The site on this target sets a chemical problem, because greasy and polar surfaces sit side by side. F86 and F111 lie on neighboring strands, with I113 and M91 adding more nonpolar surface. Right beside them runs a polar loop, N88, S89 and S90, full of hydrogen-bonding groups that lose their partners in water if a binder covers them without replacing them. Further along, E32 places a negative charge near P34 and S35. An antibody has to bury the oily part, satisfy the polar loop and respect the charge, all in one footprint.

The target is the molybdopterin synthase sulfur carrier subunit from a Planctomycetota bacterium, a small protein that carries sulfur for molybdenum cofactor synthesis.

Target: MNCNRLSYNLSSGIRFTSRYQSAELPMAITIEVPSVLQAQCDGVDEIQLNASTVGDALHQLKSQSPDLYAAVCNEHGHLLTHINLFVNSSMLPKAAVNQHPLTDGDVITLFQIIAGG

The starting design is an antibody Fv, a paired heavy-chain and light-chain variable domain.

Starting design, both chains: VH: EVQLVESGGGLVQPGGSLRLSCAASGFTISDYLMHWVRQAPGKGLEWVASIYTSLGEIYYADSVKGRFTISADTSKNTAYLQMNSLRAEDTAVYYCARTDLYSGLNGALDYWGQGTLVTVSS VL: DIQMTQSPSSLSASVGDRVTITCRASQSIGNSLAWYQQKPGKAPKLLIYSASSLQSGVPSRFSGSRSGTDFTLTISSLQPEDFATYYCQQLKIVDGIPVTFGQGTKVEIK

Predicted complex (target, then binder):
Amino acid sequence: MNCNRLSYNLSSGIRFTSRYQSAELPMAITIEVPSVLQAQCDGVDEIQLNASTVGDALHQLKSQSPDLYAAVCNEHGHLLTHINLFVNSSMLPKAAVNQHPLTDGDVITLFQIIAGG
Amino acid sequence: EVQLVESGGGLVQPGGSLRLSCAASGFTISDYLMHWVRQAPGKGLEWVASIYTSLGEIYYADSVKGRFTISADTSKNTAYLQMNSLRAEDTAVYYCARTDLYSGLNGALDYWGQGTLVTVSS
Amino acid sequence: DIQMTQSPSSLSASVGDRVTITCRASQSIGNSLAWYQQKPGKAPKLLIYSASSLQSGVPSRFSGSRSGTDFTLTISSLQPEDFATYYCQQLKIVDGIPVTFGQGTKVEIK
């Protein structure tokens, strides 16, 4: 299982320059894995992906890190009730998660409410 | 119109206590992450504490942990900072501010009060 | 904890100059970076949110950019009302300290 995927353009200069005709191109993004979930992906704290929406990123996670996916999503691809999702530092309402667009360099954070309160 | 008004500052001796209030209008504080941020004379901004009542989240800076308590009374739409065991280094203007975690502002503090001065000296 | 290192601590500039201020995060924060302007005796005012988005009512001479963990505030043509202190700030909901500010940059008249 591959939790730590390199998700940037190749060092030989590919910078998304030939995607002018595409309606939706994947963006280089990072998923941050909280410490309580890192056991499901061999202690990896970050996963790099190319995805156009949060739903696309989670769908890729299903195949690449199925144990982590099962810890954060149900079988229908919706977040579990105790999991919150941030893009950068903006919390997404659970109904809006799968459609939310991503921008290059965005950081997705999976978060359980376990501190404070 | 969104407004935050701090009150309760004043002169207090070291070891003393003071309670600051942040009265909010134009929004419901339980829907926001509420912050206290302080600024010592001639110095930069220092975050002190935050509360998000809807999520049950409370956070403190290490420099105040165990001495300060942040709380909120949603019926009065007011946040509080109870400051105990005050020290000279707690002397500052204390600002109240908010963050809308759902607005897409990515953690920005979009509204601030005008601040209330706390002076801790003998 | 995420440390925000801001530079320079102060600078002197003339009206019309291009001014750049930088802020470096000690770890990845994505686009979760804001810039504030503060004048003496006043509360800070939000200028830029999400690294590069201009807050409503802020003049277009202000802009923000990101390269990795390096963030830049640019004032393209400095105006008399822009002499102030500027701060960067991040917020990330984590186990520790969620909010940190840079040390500030005082922009003074030359």

Every structure and every verdict on binding below is computed; none comes from an experiment. Residues are numbered sequentially along each chain, not by an antibody numbering scheme.

In the starting model, heavy-chain CDR-H3 covers M91 and the polar loop, while light-chain CDR-L1 and CDR-L3 reach N88, S89, E32 and the two phenylalanines. Each variant below is built on the best design so far.

### Trial 1: heavy-chain G104E with light-chain S32E

This variant puts a glutamate in each chain. Heavy-chain G104, in CDR-H3, sits at the edge of contact with target S90. Light-chain S32, in CDR-L1, does more: it rests against N88, and its side chain hydrogen-bonds to both the backbone and the side chain of S89.

The variant scores far below the starting design, which remains the best design so far. The model no longer gives a dependable placement, so there are no new contacts to read. A likely reason is that glutamate is larger than either original residue and brings a charge to a snug, neutral spot, though the pair can't say which mutation matters more.

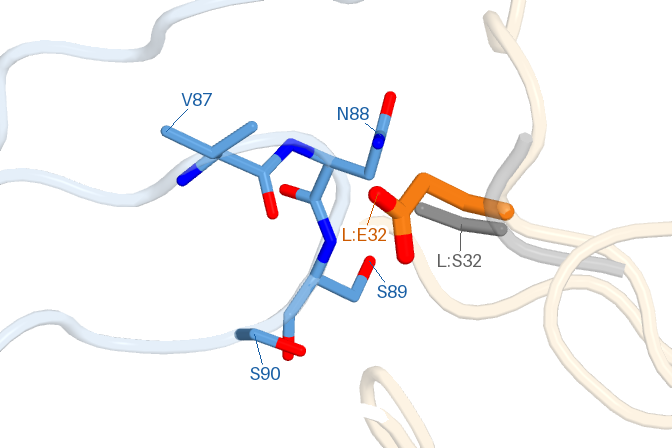
Light-chain S32E laid onto the earlier design's pose, with the old side chain in gray, the new one in orange and target residues V87, N88, S89 and S90 in blue. In every panel, a dashed line is a polar contact in that particular model; the text counts only contacts that most of the models share.

### Trial 2: heavy-chain T99I

T99 lies near the start of CDR-H3 and has no steady contact with the target. The mutation swaps a small polar side chain for a larger, fully nonpolar one.

T99I is predicted to weaken binding severely, and the starting design stays in place. The model loses a trustworthy pose here too. Since T99 wasn't touching the target, the contacts don't explain the drop.

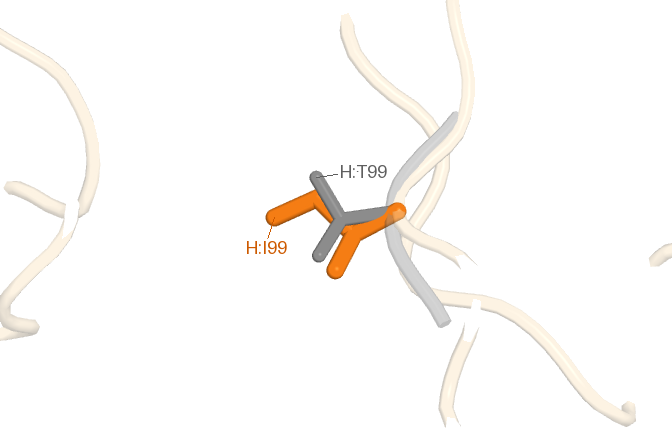
Heavy-chain T99I laid onto the earlier design's pose, with no target residue close enough to be drawn.

### Trial 3: heavy-chain N106Y

N106 is the busiest polar residue in CDR-H3. It rests on target N88, its side chain hydrogen-bonds to S90 and to the backbones of S89 and S90, and its own backbone adds another hydrogen bond to S90. The mutation replaces its compact amide with a bulky aromatic ring.

The change is computed to be highly unfavorable, so the starting design is still the one to beat. No reliable set of new contacts emerges. Tyrosine has a hydroxyl but no amide, and it is much larger, so it probably can't stand in for asparagine in a crowded polar pocket.

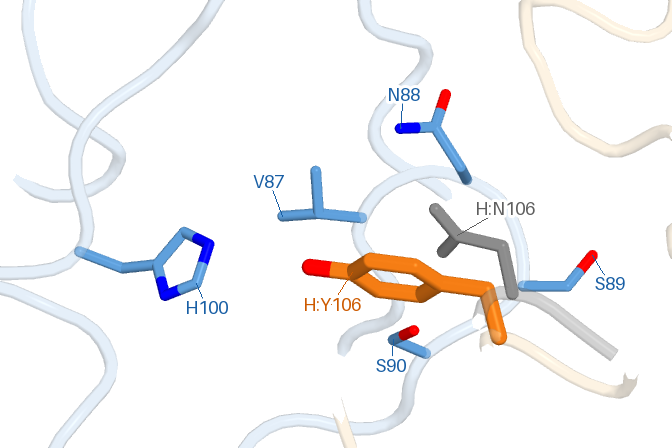
Heavy-chain N106Y laid onto the earlier design's pose, near target residues V87, N88, S89, S90 and H100.

### Trial 4: heavy-chain Y102R

Y102, also in CDR-H3, lays its ring against target M91 and P93, two nonpolar residues. Arginine is long too, but it ends in a positive charge.

Y102R is expected to hurt badly, and the starting design carries on unchanged. With no dependable pose, the arginine's contacts can't be described. The plausible problem is chemical: M91 and P93 offer nonpolar surface, which suits an aromatic ring better than a charged group.

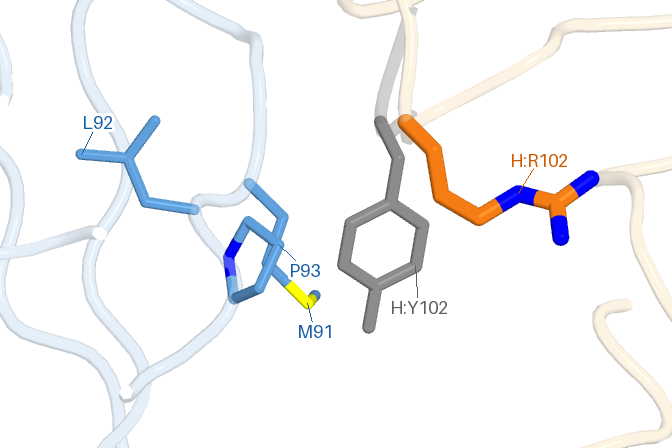
Heavy-chain Y102R laid onto the earlier design's pose, near target residues M91, L92 and P93.

### Trial 5: light-chain P98T

P98 sits toward the end of CDR-L3, with no steady target contact. Threonine is similar in size, but it lacks proline's rigid ring and adds a hydroxyl.

This variant scores above the starting design and becomes the best design so far. T98 doesn't touch the target either. The new contacts appear elsewhere in the same loop: I93 now packs against S89 and makes a backbone hydrogen bond to T109, and D95 packs against P34. Losing proline's rigidity may let the loop settle differently, but that is only an inference.

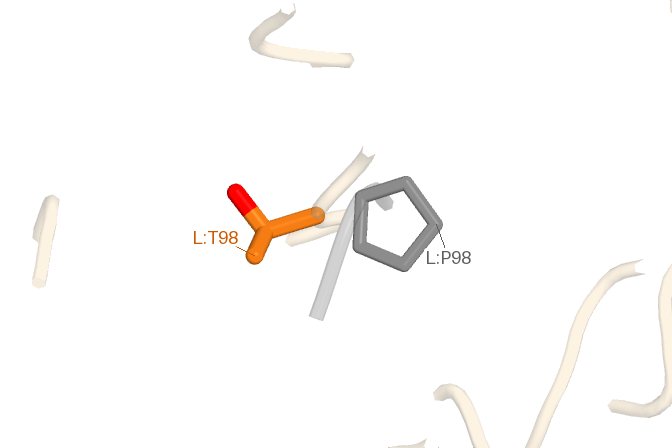
Light-chain P98T, with no target residue close enough to be drawn.

### Trial 6: heavy-chain Y102D with light-chain I93L and D95I

Three contact residues change at once. Heavy-chain Y102 packs on M91 and P93. Light-chain I93 sits among F86, S89 and F111, with a backbone hydrogen bond to T109. Light-chain D95 packs on P34 and S35, and its side chain hydrogen-bonds to the side chain and backbone of S35.

The combination is computed to be strongly deleterious, and the P98T design stays the best so far. The model offers no confident arrangement for any of the three new residues. Y102D puts a charge against nonpolar surface and D95I removes a hydrogen-bonding group, so either could plausibly contribute; the trial can't separate them.

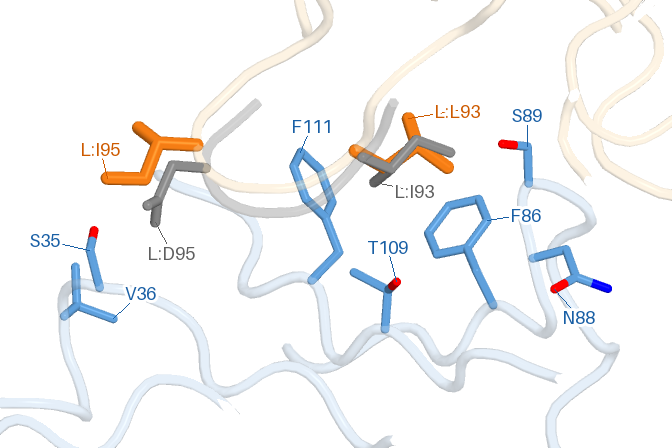
Light-chain I93L and D95I, near target residues S35, V36, F86, N88, S89, T109 and F111.

### Trial 7: heavy-chain E57Q with heavy-chain L101S

E57, in CDR-H2, packs against target F111. L101, in CDR-H3, packs on F86 while its backbone hydrogen-bonds to the backbone of M91. The first mutation removes a charge and the second removes a greasy side chain.

The variant scores below the best design so far, a clear loss but not a collapse, and the P98T design is kept. Q57 still packs on F111, and S101 keeps the backbone pairing with M91 but no longer packs on F86. Light-chain V94 picks up E32 and P34, and S32 gains a hydrogen bond to the backbone of N88, while I93 loses its bond to T109. The lost nonpolar packing on F86 is a reasonable suspect, though E57Q came along with it.

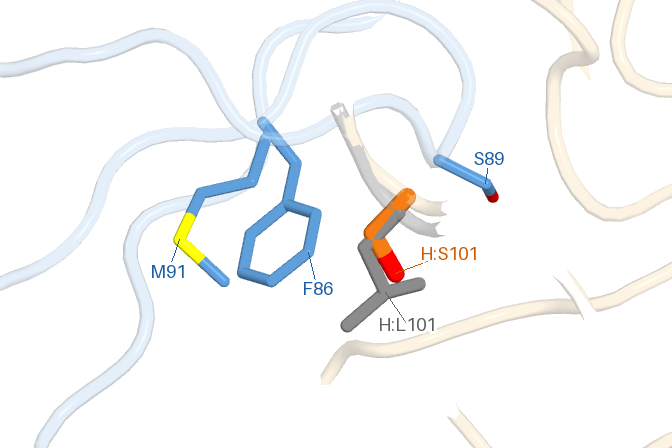
Heavy-chain L101S, near target residues F86, S89 and M91.

### Trial 8: heavy-chain Y52F

Y52, in CDR-H2, only grazes target M91. The mutation removes its hydroxyl and keeps the ring.

Y52F is predicted to be beneficial, and it joins P98T in the new best design so far. F52 still only grazes M91. Elsewhere, light-chain V94 gains packing on P34 and I93 loses its backbone hydrogen bond to T109. A purely nonpolar ring may be more at ease beside methionine, but the contact is so slight that this explains little with certainty.

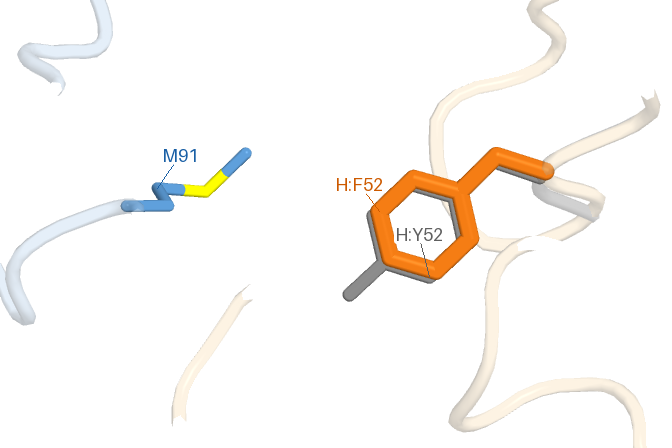
Heavy-chain Y52F, near target residue M91.

### Trial 9: heavy-chain Y102W and G107R with light-chain L91Y

Heavy-chain Y102 now packs on M91 alone, and G107, also in CDR-H3, lightly approaches S89. Light-chain L91, in CDR-L3, makes a backbone hydrogen bond to S89. All three mutations add bulk, and G107R adds a positive charge as well.

Together they score far below the best design so far, which doesn't change. No dependable contacts can be listed for the new side chains. Added size around M91 and S89 is the likeliest common difficulty, but no single mutation can be blamed.

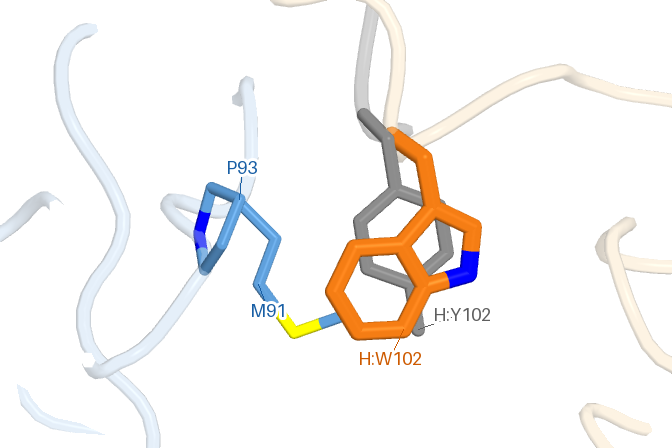
Heavy-chain Y102W, near target residues M91 and P93.

### Trial 10: light-chain S32V with light-chain L91A

S32 is hydrogen-bonded through its side chain to S89, both side chain and backbone. L91 holds S89 through its own backbone. Valine takes away the serine's hydroxyl, and alanine trims the leucine.

The pair is expected to hurt a great deal, and the design with P98T and Y52F stays in front. Its pose isn't dependable either. Valine cannot form the side-chain hydrogen bonds that S32 makes, which may leave S89 unsatisfied; the share due to L91A is unknown.

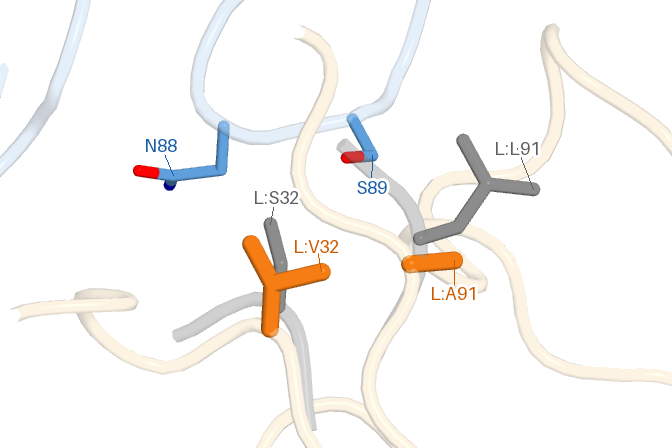
Light-chain S32V and L91A, near target residues N88 and S89.

### Trial 11: heavy-chain L55D and L105N with light-chain S32D

Heavy-chain L55, in CDR-H2, packs on target I113. L105, in CDR-H3, comes just within reach of S90. Light-chain S32 again holds S89 with its side chain. The variant makes all three positions more polar, two of them with a negative charge.

It is predicted to weaken binding greatly, so nothing carries forward. The model settles on no clear pose. A charged aspartate is a poor match for nonpolar I113, which makes L55D one plausible cause among three.

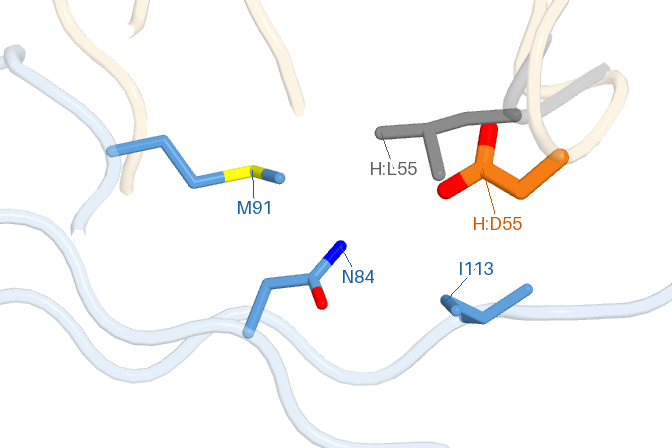
Heavy-chain L55D, near target residues N84, M91 and I113.

### Trial 12: light-chain I93V

I93 packs against F86, S89 and F111. Valine keeps the branched, nonpolar shape but is one carbon smaller.

The mutation is predicted to be neutral, and the best design so far is left as it was. V93 packs on F86 and T109, no longer on S89 or F111. The nonpolar character survives, which may be why the smaller side chain costs so little.

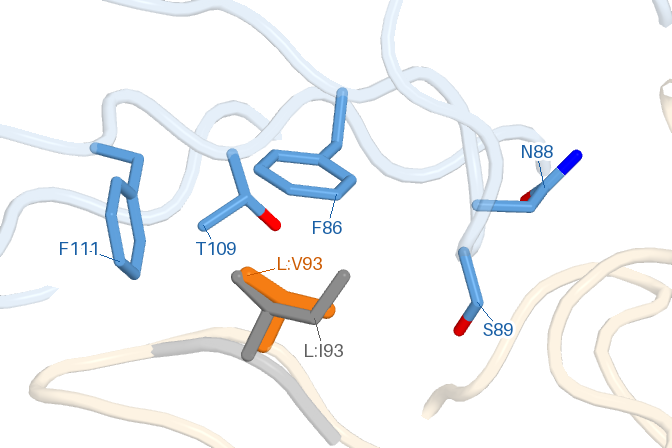
Light-chain I93V, near target residues F86, N88, S89, T109 and F111.

### Trial 13: heavy-chain E57Y

In the current model, E57 packs on F111 and its side chain hydrogen-bonds to the backbone of I114. Tyrosine trades the charge for a large ring with a hydroxyl.

E57Y scores level with the best design so far and isn't carried forward. Y57 hydrogen-bonds to N84 and packs on both F86 and F111. Nearby, heavy-chain Y59 gains F111, Y102 gains P93, and light-chain I93 regains its backbone bond to T109. So a longer contact list brings no predicted benefit; perhaps the gains are offset by costs that the contacts don't show.

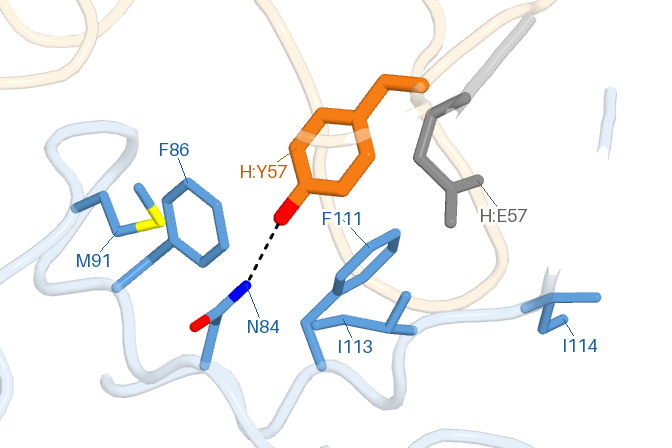
Heavy-chain E57Y, near target residues N84, F86, M91, F111, I113 and I114.

### Trial 14: heavy-chain T99I with light-chain N31S

T99I returns, now on a background with P98T and Y52F. T99 still has no steady target contact. Its partner mutation is at light-chain N31, in CDR-L1, whose backbone hydrogen-bonds to target N88.

This variant is computed to be favorable and becomes the best design so far, with both mutations carried forward. I99 still touches nothing on the target. S31 now hydrogen-bonds to N88 through its side chain. S32 packs on N88 but loses its bond to the backbone of S89, and L91 packs on S89. The small polar serine appears to suit N88, but the trial doesn't show whether N31S or the changed background makes T99I tolerable.

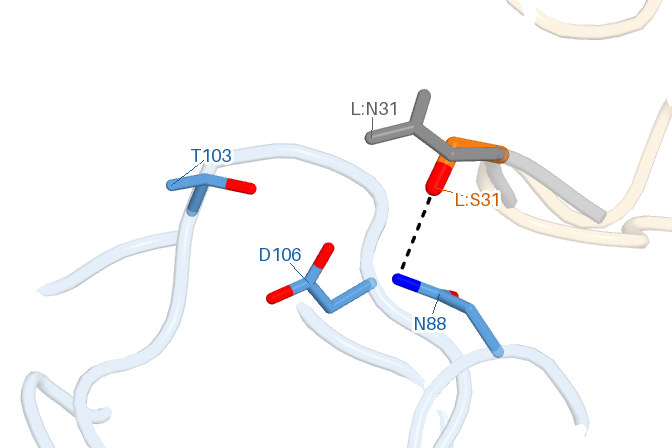
Light-chain N31S, near target residues N88, T103 and D106.

### Trial 15: heavy-chain E57A with light-chain K92H and I93V

Heavy-chain E57 packs on F111. Light-chain K92, in CDR-L3, forms a salt bridge with target E32, and I93 packs on F86, S89 and F111. The mutations shorten the first side chain to a stub, replace lysine with histidine and bring back I93V.

The variant scores above the best design so far and takes its place. A57 has no steady target contact. H92 hydrogen-bonds to E32, joined by a new hydrogen bond from light-chain Q27, and V93 packs on F86 and T109. Sharing E32 between two polar partners may make up for the lost salt bridge, but the gain belongs to the three mutations together.

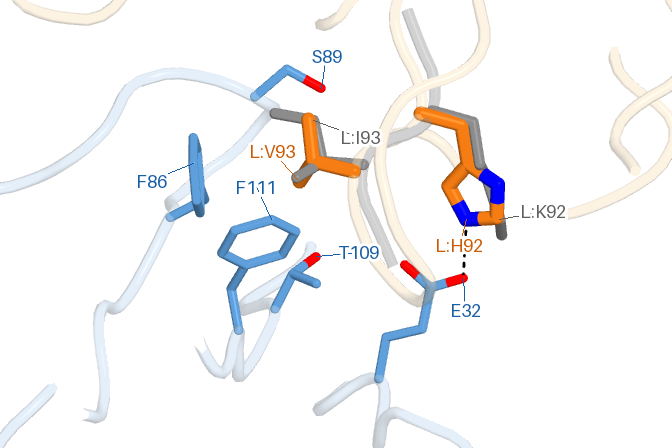
Light-chain I93V and K92H, near target residues E32, F86, S89, T109 and F111.

### The final design

The last variant is the overall best, and it is predicted to bind far better than the starting design. It carries heavy-chain Y52F, E57A and T99I, and light-chain N31S, K92H, I93V and P98T.

Final design, both chains: VH: EVQLVESGGGLVQPGGSLRLSCAASGFTISDYLMHWVRQAPGKGLEWVASIFTSLGAIYYADSVKGRFTISADTSKNTAYLQMNSLRAEDTAVYYCARIDLYSGLNGALDYWGQGTLVTVSS VL: DIQMTQSPSSLSASVGDRVTITCRASQSIGSSLAWYQQKPGKAPKLLIYSASSLQSGVPSRFSGSRSGTDFTLTISSLQPEDFATYYCQQLHVVDGITVTFGQGTKVEIK

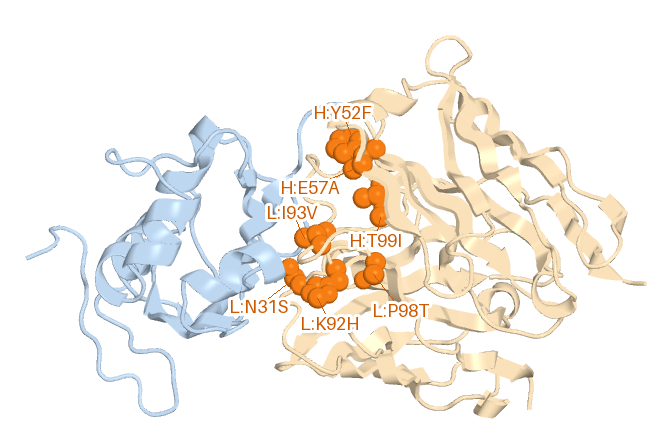
The whole final complex, with the target in pale blue, the binder in pale orange and the side chains that differ from the start shown as orange spheres.

### What this target wants from a binder

The predictions favor a binder that matches each patch in kind. Around M91, they favor an aromatic residue at heavy-chain Y102: arginine alone fares very badly, and aspartate and tryptophan do too, though in company. L101 pairs with M91 through its backbone, and its nonpolar side chain seems worth keeping. L55 suits I113, with the same caution, since its one replacement was tested among others.

The N88 to S90 loop wants small, neutral, hydrogen-bonding side chains. Heavy-chain N106 is the clearest case, as tyrosine alone is computed to be very costly there. Light-chain S32 fits the same pattern: glutamate, valine and aspartate all sit in failing combinations. Serine at light-chain position 31 also appears to fit, and L91 is best left alone until it is tested by itself.

On the light-chain side, position 93 wants a modest branched nonpolar residue against F86, and valine does about as well as isoleucine. D95 hydrogen-bonds to S35 and looks worth keeping. E32 accepts lysine or histidine at position 92, so a polar partner able to pair with an acid is the sensible choice.

Heavy-chain position 57 is more forgiving: tyrosine is neutral, and alanine appears in the best design, so contact with F111 from there seems dispensable. Changes away from the interface can still matter, as P98T shows, and T99I shows that the same mutation can fare differently in a different setting. Above all, the predictions advise against placing charge on the nonpolar patch or forcing bulk into the polar loop.